The surface this nanobody covered was helical, with leucine and valine side chains set among polar and charged ones. It belonged to a bacterial ESAT-6-like protein.

Target sequence: MNMDDVHREMLQFRAALLDFNTHLGEALNNLETQHAEIAPHWKDEARQHYDEQWTQLHEIARRYVNQESVTHVEFLNSKLDALDRYLHGG

Starting nanobody: QVQLQESGGGLVQAGGSLRLSCTTSGRITRTLRYSWFRQAPGEEREFVGAIRRFSDNPDYADSVKGRFTISRDNAKNTFYLQMNSLKTEDTAVYYCAAIAYDRDYPGSQDLYWGQGTQVTVSS

The predicted pose of the binder on its target:
């Protein structure tokens, strides 16, 4: 595999990553809505345990969707820029 | 190269309001997500808020909920951050970002950034 092949595959990966991040955001939105709809129908101690687990999952997912995913794409873009400079005599 | 450009930053007293604008170049088509971030000196960049293509409900960081509103003007290719009830801790450089397609590169989406605009909230 040469560096032109690596560059092309990295571009394809970036496209896939951005698509994944977008769909994950939509899925998280749906989960938030469904979680809110359960509250009036489920009110026992098992619900309290479920809510504690949900809070942990939700914080991790929201942090990824809103902040860390952007950092991952930025890192990938910095490597693509470096590779492009290498390939074009920089 | 596709660019976003922020404007509307400045100095404002605590309790005041500012409206930031982010104008996208005509090369951006089909924007999937608009986002605002901010960064204070010596701090990591912090998510402020975003709106997704398939949602009418913007998402906001807890620290700005109820005070900040994201909106857009399709005719001007511009999206906005309305900041009300500003606090000194809101002082930062504010950045807009978008996930979108370039007209000349339609097979792939990318992440685009503005250059940042300074917001300073004085007590």

All structures were predicted, and each effect came from comparing computed interfaces, with nothing measured. Numbering runs sequentially along each chain rather than by an antibody scheme, and residues are the binder's unless marked as the target's.

At the start, the binding loops CDR1 and CDR2 reached target G25, N29, R62 and N66, while CDR3 met target R14, L18, V73 and N77. Framework residues also contributed, notably at target V70 and E74. Each round modified the baseline, the best design up to that point.

## Round 1

R33I/F54Y/D59W/D110Q changed all three loops. R33 and D59 had hydrogen-bonded to target N66, D59 and D110 had formed salt bridges with target R62 and R14 respectively, and F54 had no steady contact. The set was likely a large setback. The variant could not be placed confidently on the target, perhaps because so many polar pairings went at once.

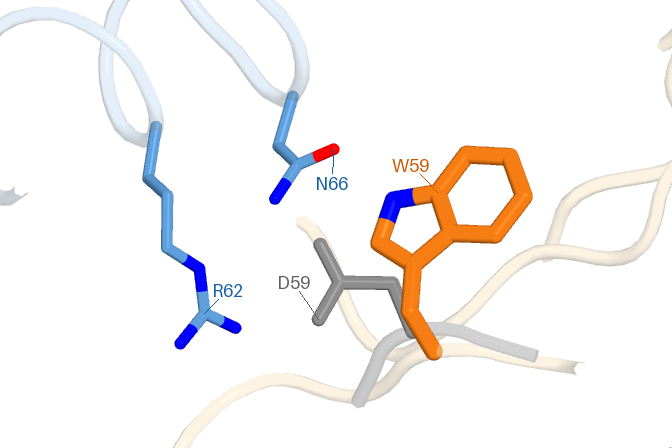
D59W laid onto the baseline pose, with the old side chain gray, the new one orange, and target R62 and N66 blue. Only one of the repeated predictions is pictured each time, with dashes for its possible hydrogen bonds; the text goes by what most predictions agree on, which may be fewer bonds.

## Round 2

F54N/Q109V replaced the unengaged F54 in CDR2 and a CDR3 glutamine that rested on target L18. Compared with the baseline, the pair was predicted to roughly preserve affinity, and it was not kept. N54 found no steady partner and V109 still lay against target L18, suggesting that either side chain could supply that nonpolar contact.

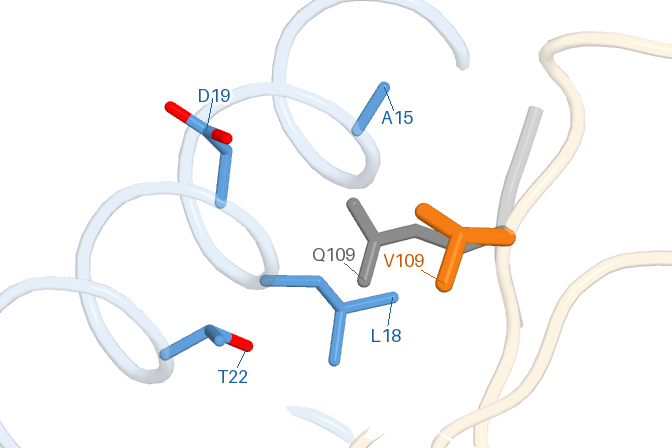
Q109V with target A15, L18, D19 and T22.

## Round 3

R52Q/D59Y/Q109N/L111S altered CDR2 and CDR3. R52 had lain against target G25, D59 had bonded to target R62 and N66, and Q109 and L111 had covered target L18 and V73. Introducing these substitutions sharply lowered predicted affinity. No reliable pose emerged. Losing a salt bridge or a hydrophobic side chain could have been responsible, but neither change was isolated.

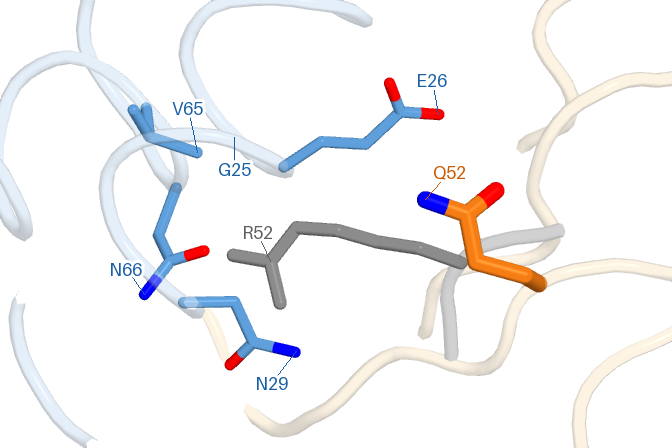
R52Q laid onto the baseline pose, with target G25, E26, N29, V65 and N66.

## Round 4

R33K/L111F replaced the CDR1 arginine bonded to target N66 and the CDR3 leucine on target V73. This was likely a major setback, and the binding position became uncertain. Keeping charge and hydrophobicity apparently did not suffice: lysine offers fewer hydrogen-bond donors than arginine, and phenylalanine needs more room than leucine.

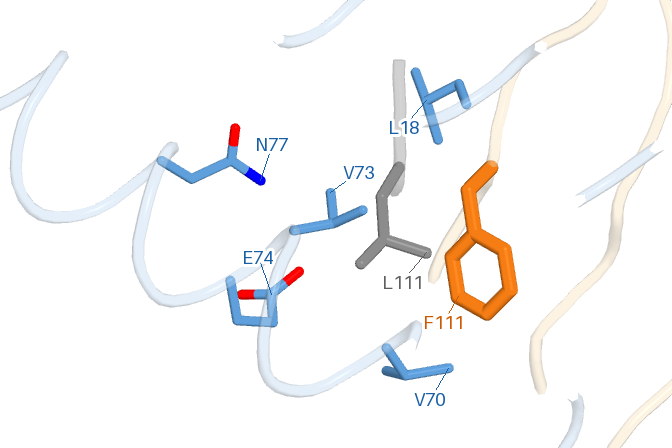
L111F with target L18, V70, V73, E74 and N77.

## Round 5

Y34V/R52Q/Q109P/D110F spanned the three loops. Y34 had no regular partner, R52 and Q109 had touched target G25 and L18, and D110 had bonded to target R14 and N77. Against the baseline, the set was predicted to reduce affinity. There was no trustworthy pose from which to read a cause.

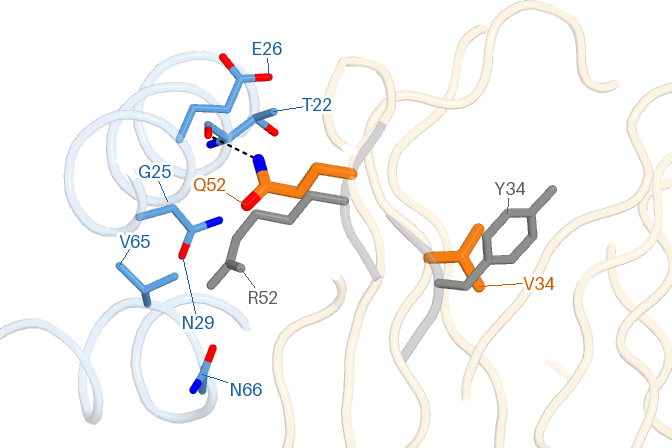
R52Q and Y34V with target T22, G25, E26, N29, V65 and N66.

## Round 6

R33I/I99W/Y105I/Q109I replaced the arginine bonded to target N66 and three CDR3 residues. I99 and Q109 had rested on target L18, while Y105 had no lasting contact. Introducing the four greatly lowered modelled affinity and left the pose unresolved. Crowding near target L18 was one possible cause.

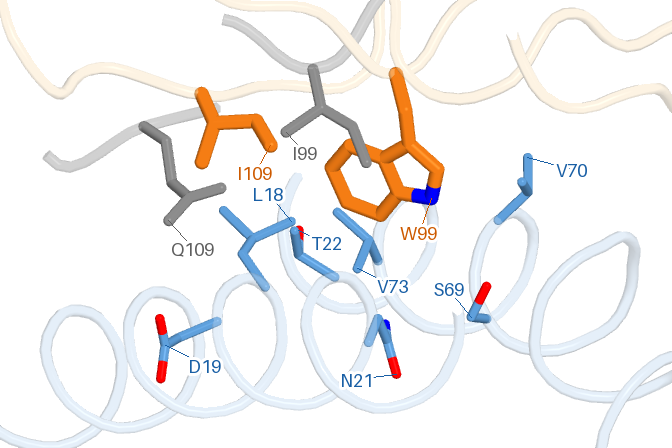
Q109I and I99W with target residues including L18, T22, V70 and V73.

## Round 7

R52L/D110L put leucines in place of the CDR2 arginine over target G25 and the CDR3 aspartate bonded to target R14 and N77. It was likely a severe setback. No dependable complex was predicted. Both sites had polar neighbours, which leucine may have suited poorly, though the two effects could not be separated.

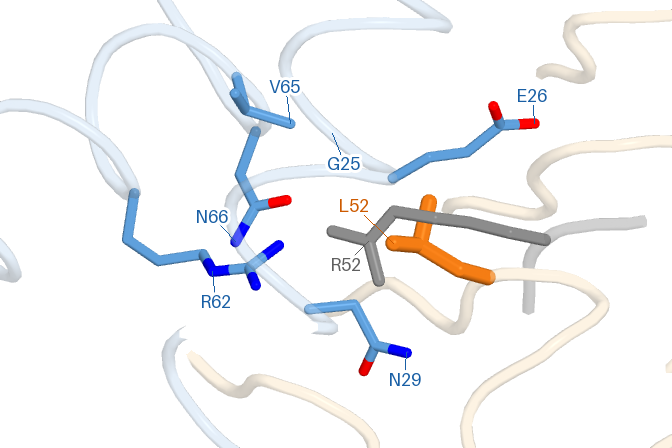
R52L with target G25, E26, N29, R62, V65 and N66.

## Round 8

R52Q changed only the CDR2 arginine that lay against target G25. Compared with the baseline, it was predicted to enhance affinity greatly, and it was carried forward.

Q52 kept the packing and added a hydrogen bond to the backbone of target G25. Glycine has no side chain to shield a helix backbone, and a neutral amide probably fitted this spot better than arginine did in this pose. The same substitution had appeared in rounds 3 and 5, where its companions evidently masked its benefit.

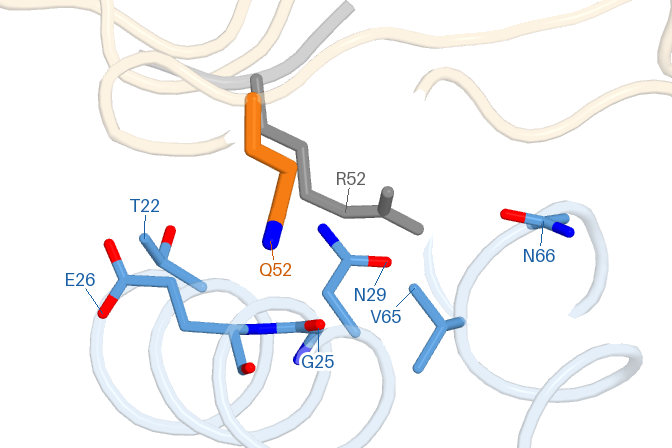
R52Q with target T22, G25, E26, N29, V65 and N66.

## Round 9

R33L/Y34W/Y105D/D110F altered CDR1 and CDR3. R33 had bonded to target N66 and D110 to target R14 and N77, while neither tyrosine had a steady contact. The combination was likely a wash and was not kept.

L33 only grazed the area around target N66, and F110 brushed target R14 and L18. Q52 and D59 lost their polar bonds. In exchange, A50 met target N66, Q52 met target V65, and N57 made a backbone hydrogen bond with target R62. These gains may have offset the losses, so neither R33 nor D110 appeared indispensable.

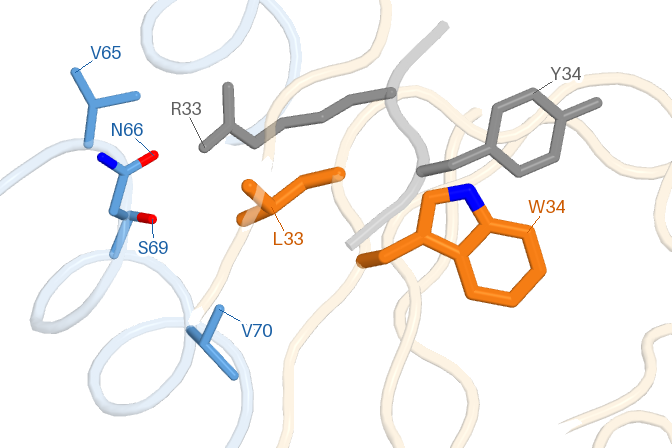
R33L and Y34W with target V65, N66, S69 and V70.

## Round 10

Q52G removed the side chain that both touched and hydrogen-bonded to target G25. Introducing it lowered predicted affinity. G52 held no consistent contact, and the loss of packing, perhaps with a more flexible CDR2, was the probable cost.

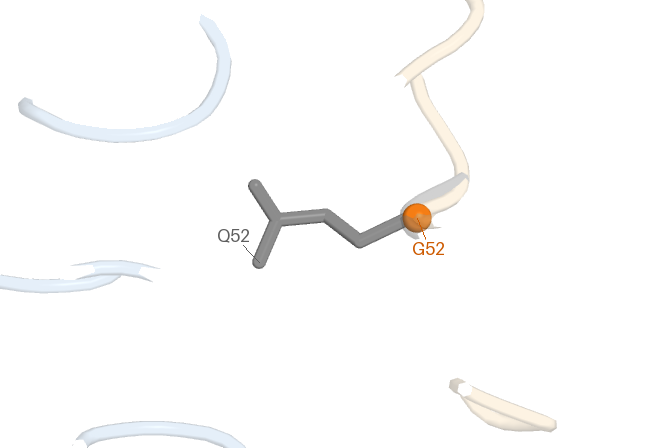
Q52G, with the old binder laid onto the new pose and no target residue near enough to draw.

## Round 11

R33Y/S108Y replaced the arginine bonded to target N66 and a CDR3 serine that skimmed target R14 and A15. It was likely a large setback.

Y33 bonded to the backbone of target N66 and reached target V70, while Y108 bonded to and lay along target R14. D59 and L111 gained packing, but Q52 and framework W113 lost hydrogen bonds to target G25 and E74. The rings may have disturbed the wider fit, although the contacts did not explain so large a drop.

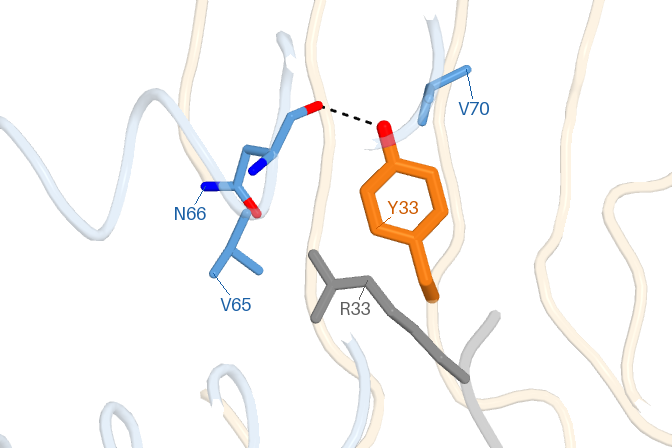
R33Y with target V65, N66 and V70.

## Round 12

Q52N shortened by one carbon the amide side chain bonded to target G25. Relative to the baseline, it was predicted to reduce affinity. N52 made only glancing contact with target T22, G25, E26 and N29. Since the functional group was unchanged, insufficient reach was the likely reason.

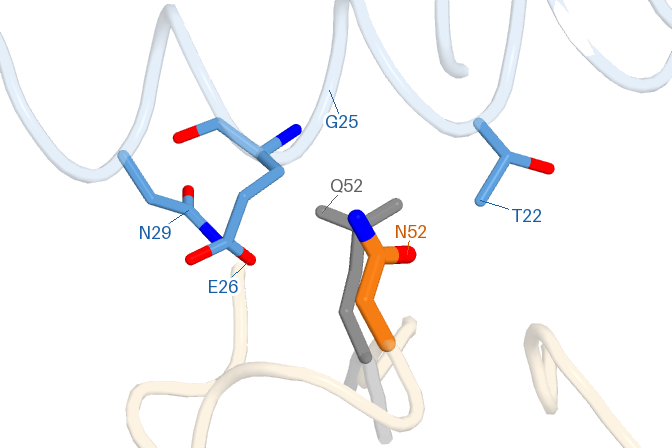
Q52N with target T22, G25, E26 and N29.

## Round 13

L32V/I99W changed a CDR1 leucine resting on target T22 and a CDR3 isoleucine on target L18. Introducing the pair lowered computed affinity. Both contacts survived and W99 also reached target V70 and V73, but Q52 lost its hydrogen bond. The bulky indole may have nudged the binder out of place, though V32 could have contributed.

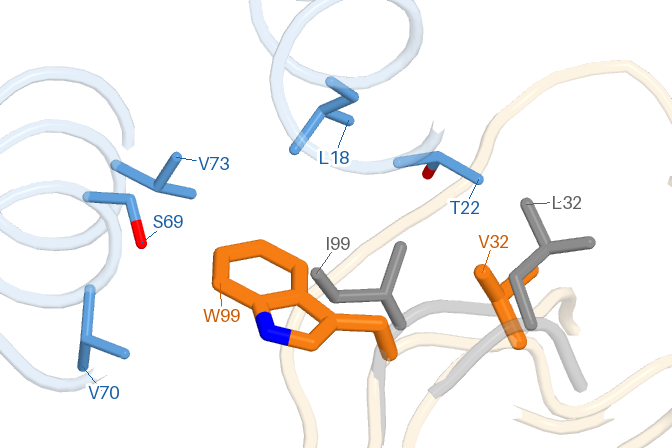
I99W and L32V with target L18, T22, S69, V70 and V73.

## Round 14

N57S trimmed a CDR2 residue at the fringe of target N29 and E32. It was likely a wash, and the baseline stood. S57 had no stable contact, so little seemed to have been at stake. Q52 also lost its hydrogen bond here, a caution against blaming that loss alone for earlier setbacks.

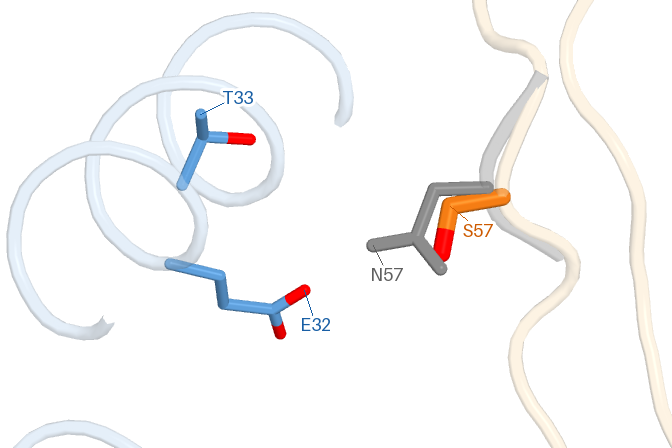
N57S with target E32 and T33.

## Round 15

R33W/L111H put rings in place of the arginine bonded to target N66 and the leucine on target V73. Compared with the baseline, it was predicted to reduce affinity sharply. The binder could not be positioned with confidence. Tryptophan may have been too bulky, or histidine too polar for the valine surface.

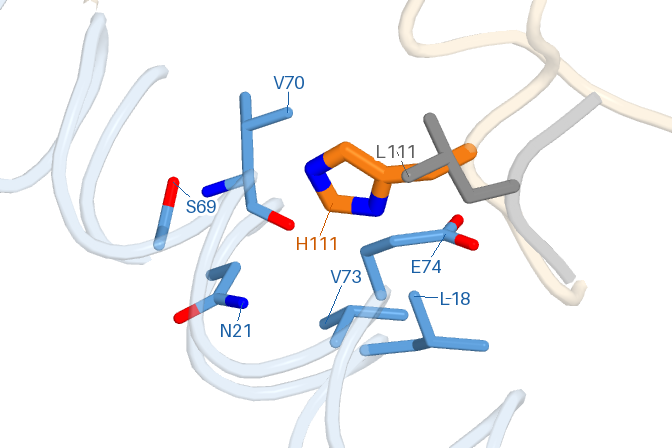
L111H with target L18, N21, S69, V70, V73 and E74.

## Round 16

S108M/Q109P changed neighbours in CDR3. S108 had just reached target R14 and A15, and Q109 had rested on target L18. Introducing the pair raised predicted affinity, and both joined Q52 in the baseline.

M108 extended to target L11, while P109 sat against target A15 and L18 and made a backbone hydrogen bond with target R14. Wider nonpolar coverage and a loop stiffened by proline were plausible reasons, but neither substitution was tested alone.

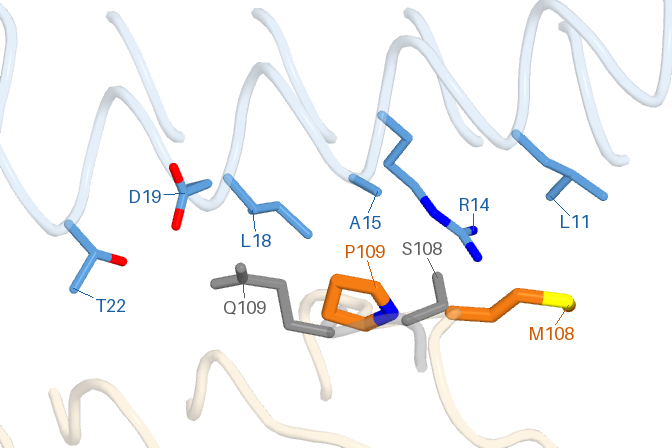
Q109P and S108M with target L11, R14, A15, L18, D19 and T22.

## Round 17

L32I/R33K/S55R/I99P involved every loop. L32 had brushed target T22, R33 and S55 had hydrogen-bonded to target N66 and N29, and I99 had covered target L18. The set was likely a major setback, and no convincing pose was found. Proline might have distorted CDR3, or arginine crowded CDR2, but the cause remained open.

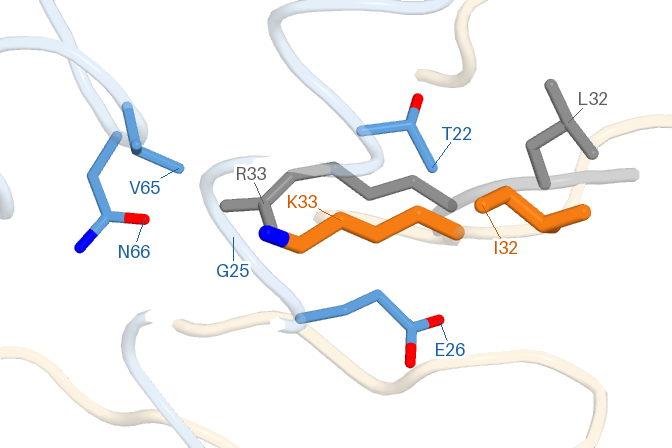
L32I and R33K laid onto the baseline pose, with target T22, G25, E26, V65 and N66.

## Round 18

L32N/R33L/Q52R/N57F altered CDR1 and CDR2. L32 and N57 had lightly touched target T22 and N29, and R33 had bonded to target N66. Q52 had lain on target G25 and E26, bonding to the glycine's backbone. Compared with the baseline, the set was predicted to enhance affinity, and all four were kept.

The pose shifted. R52 now lay across target G25, L28 and V65, hydrogen-bonded to target N29 and N66, and formed a salt bridge with target E32. F57 met target E32 and H58 and made a backbone hydrogen bond with target N66, while N32 and L33 rested on target T22 and N66. S55 gained a bond to target E32, and the losses included framework R45's salt bridge with target E74.

Arginine had fared much worse than glutamine in round 8. Here its new neighbours and the shifted pose probably let it use its length and charge, though the gain belonged to the set as a whole.

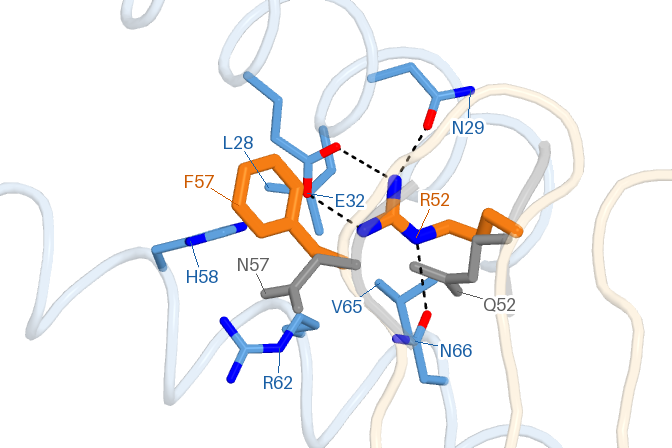
Q52R and N57F, with the old binder laid onto the new pose, beside target L28, N29, E32, H58, R62, V65 and N66.

## The resulting design

The round 18 design was the best overall: QVQLQESGGGLVQAGGSLRLSCTTSGRITRTNLYSWFRQAPGEEREFVGAIRRFSDFPDYADSVKGRFTISRDNAKNTFYLQMNSLKTEDTAVYYCAAIAYDRDYPGMPDLYWGQGTQVTVSS

It differed from the start by L32N/R33L/N57F/S108M/Q109P, with position 52 back at arginine. It was predicted to bind far better than the start, through a confidently modelled interface.

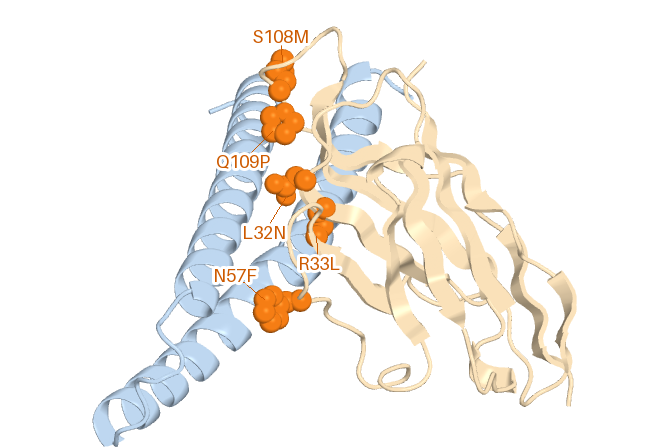
The whole final complex, with the target pale blue, the binder pale orange, and side chains that differ from the start as orange spheres.

## What this target wanted

The predictions favored a long polar side chain at position 52, over target G25: glutamine in the original pose, or arginine reaching target E32 when accompanied by N32, L33 and F57. Nearby, S55 bonded to target E32, and D59 to target R62 and N66. Nonpolar residues covered the hydrophobic patch, with P109 (introduced alongside M108) on target L18, L111 on target V70 and V73, and F37 on target V70. At the edges, W113 bonded to target E74 and D110 paired with target R14, although that aspartate was replaceable in one combination.

The clearest thing to avoid was a short side chain at position 52. The predictions also disfavored every variant with an aromatic residue or lysine at position 33, or with D59, I99 or L111 replaced, but those warnings were less certain because the substitutions always came in groups.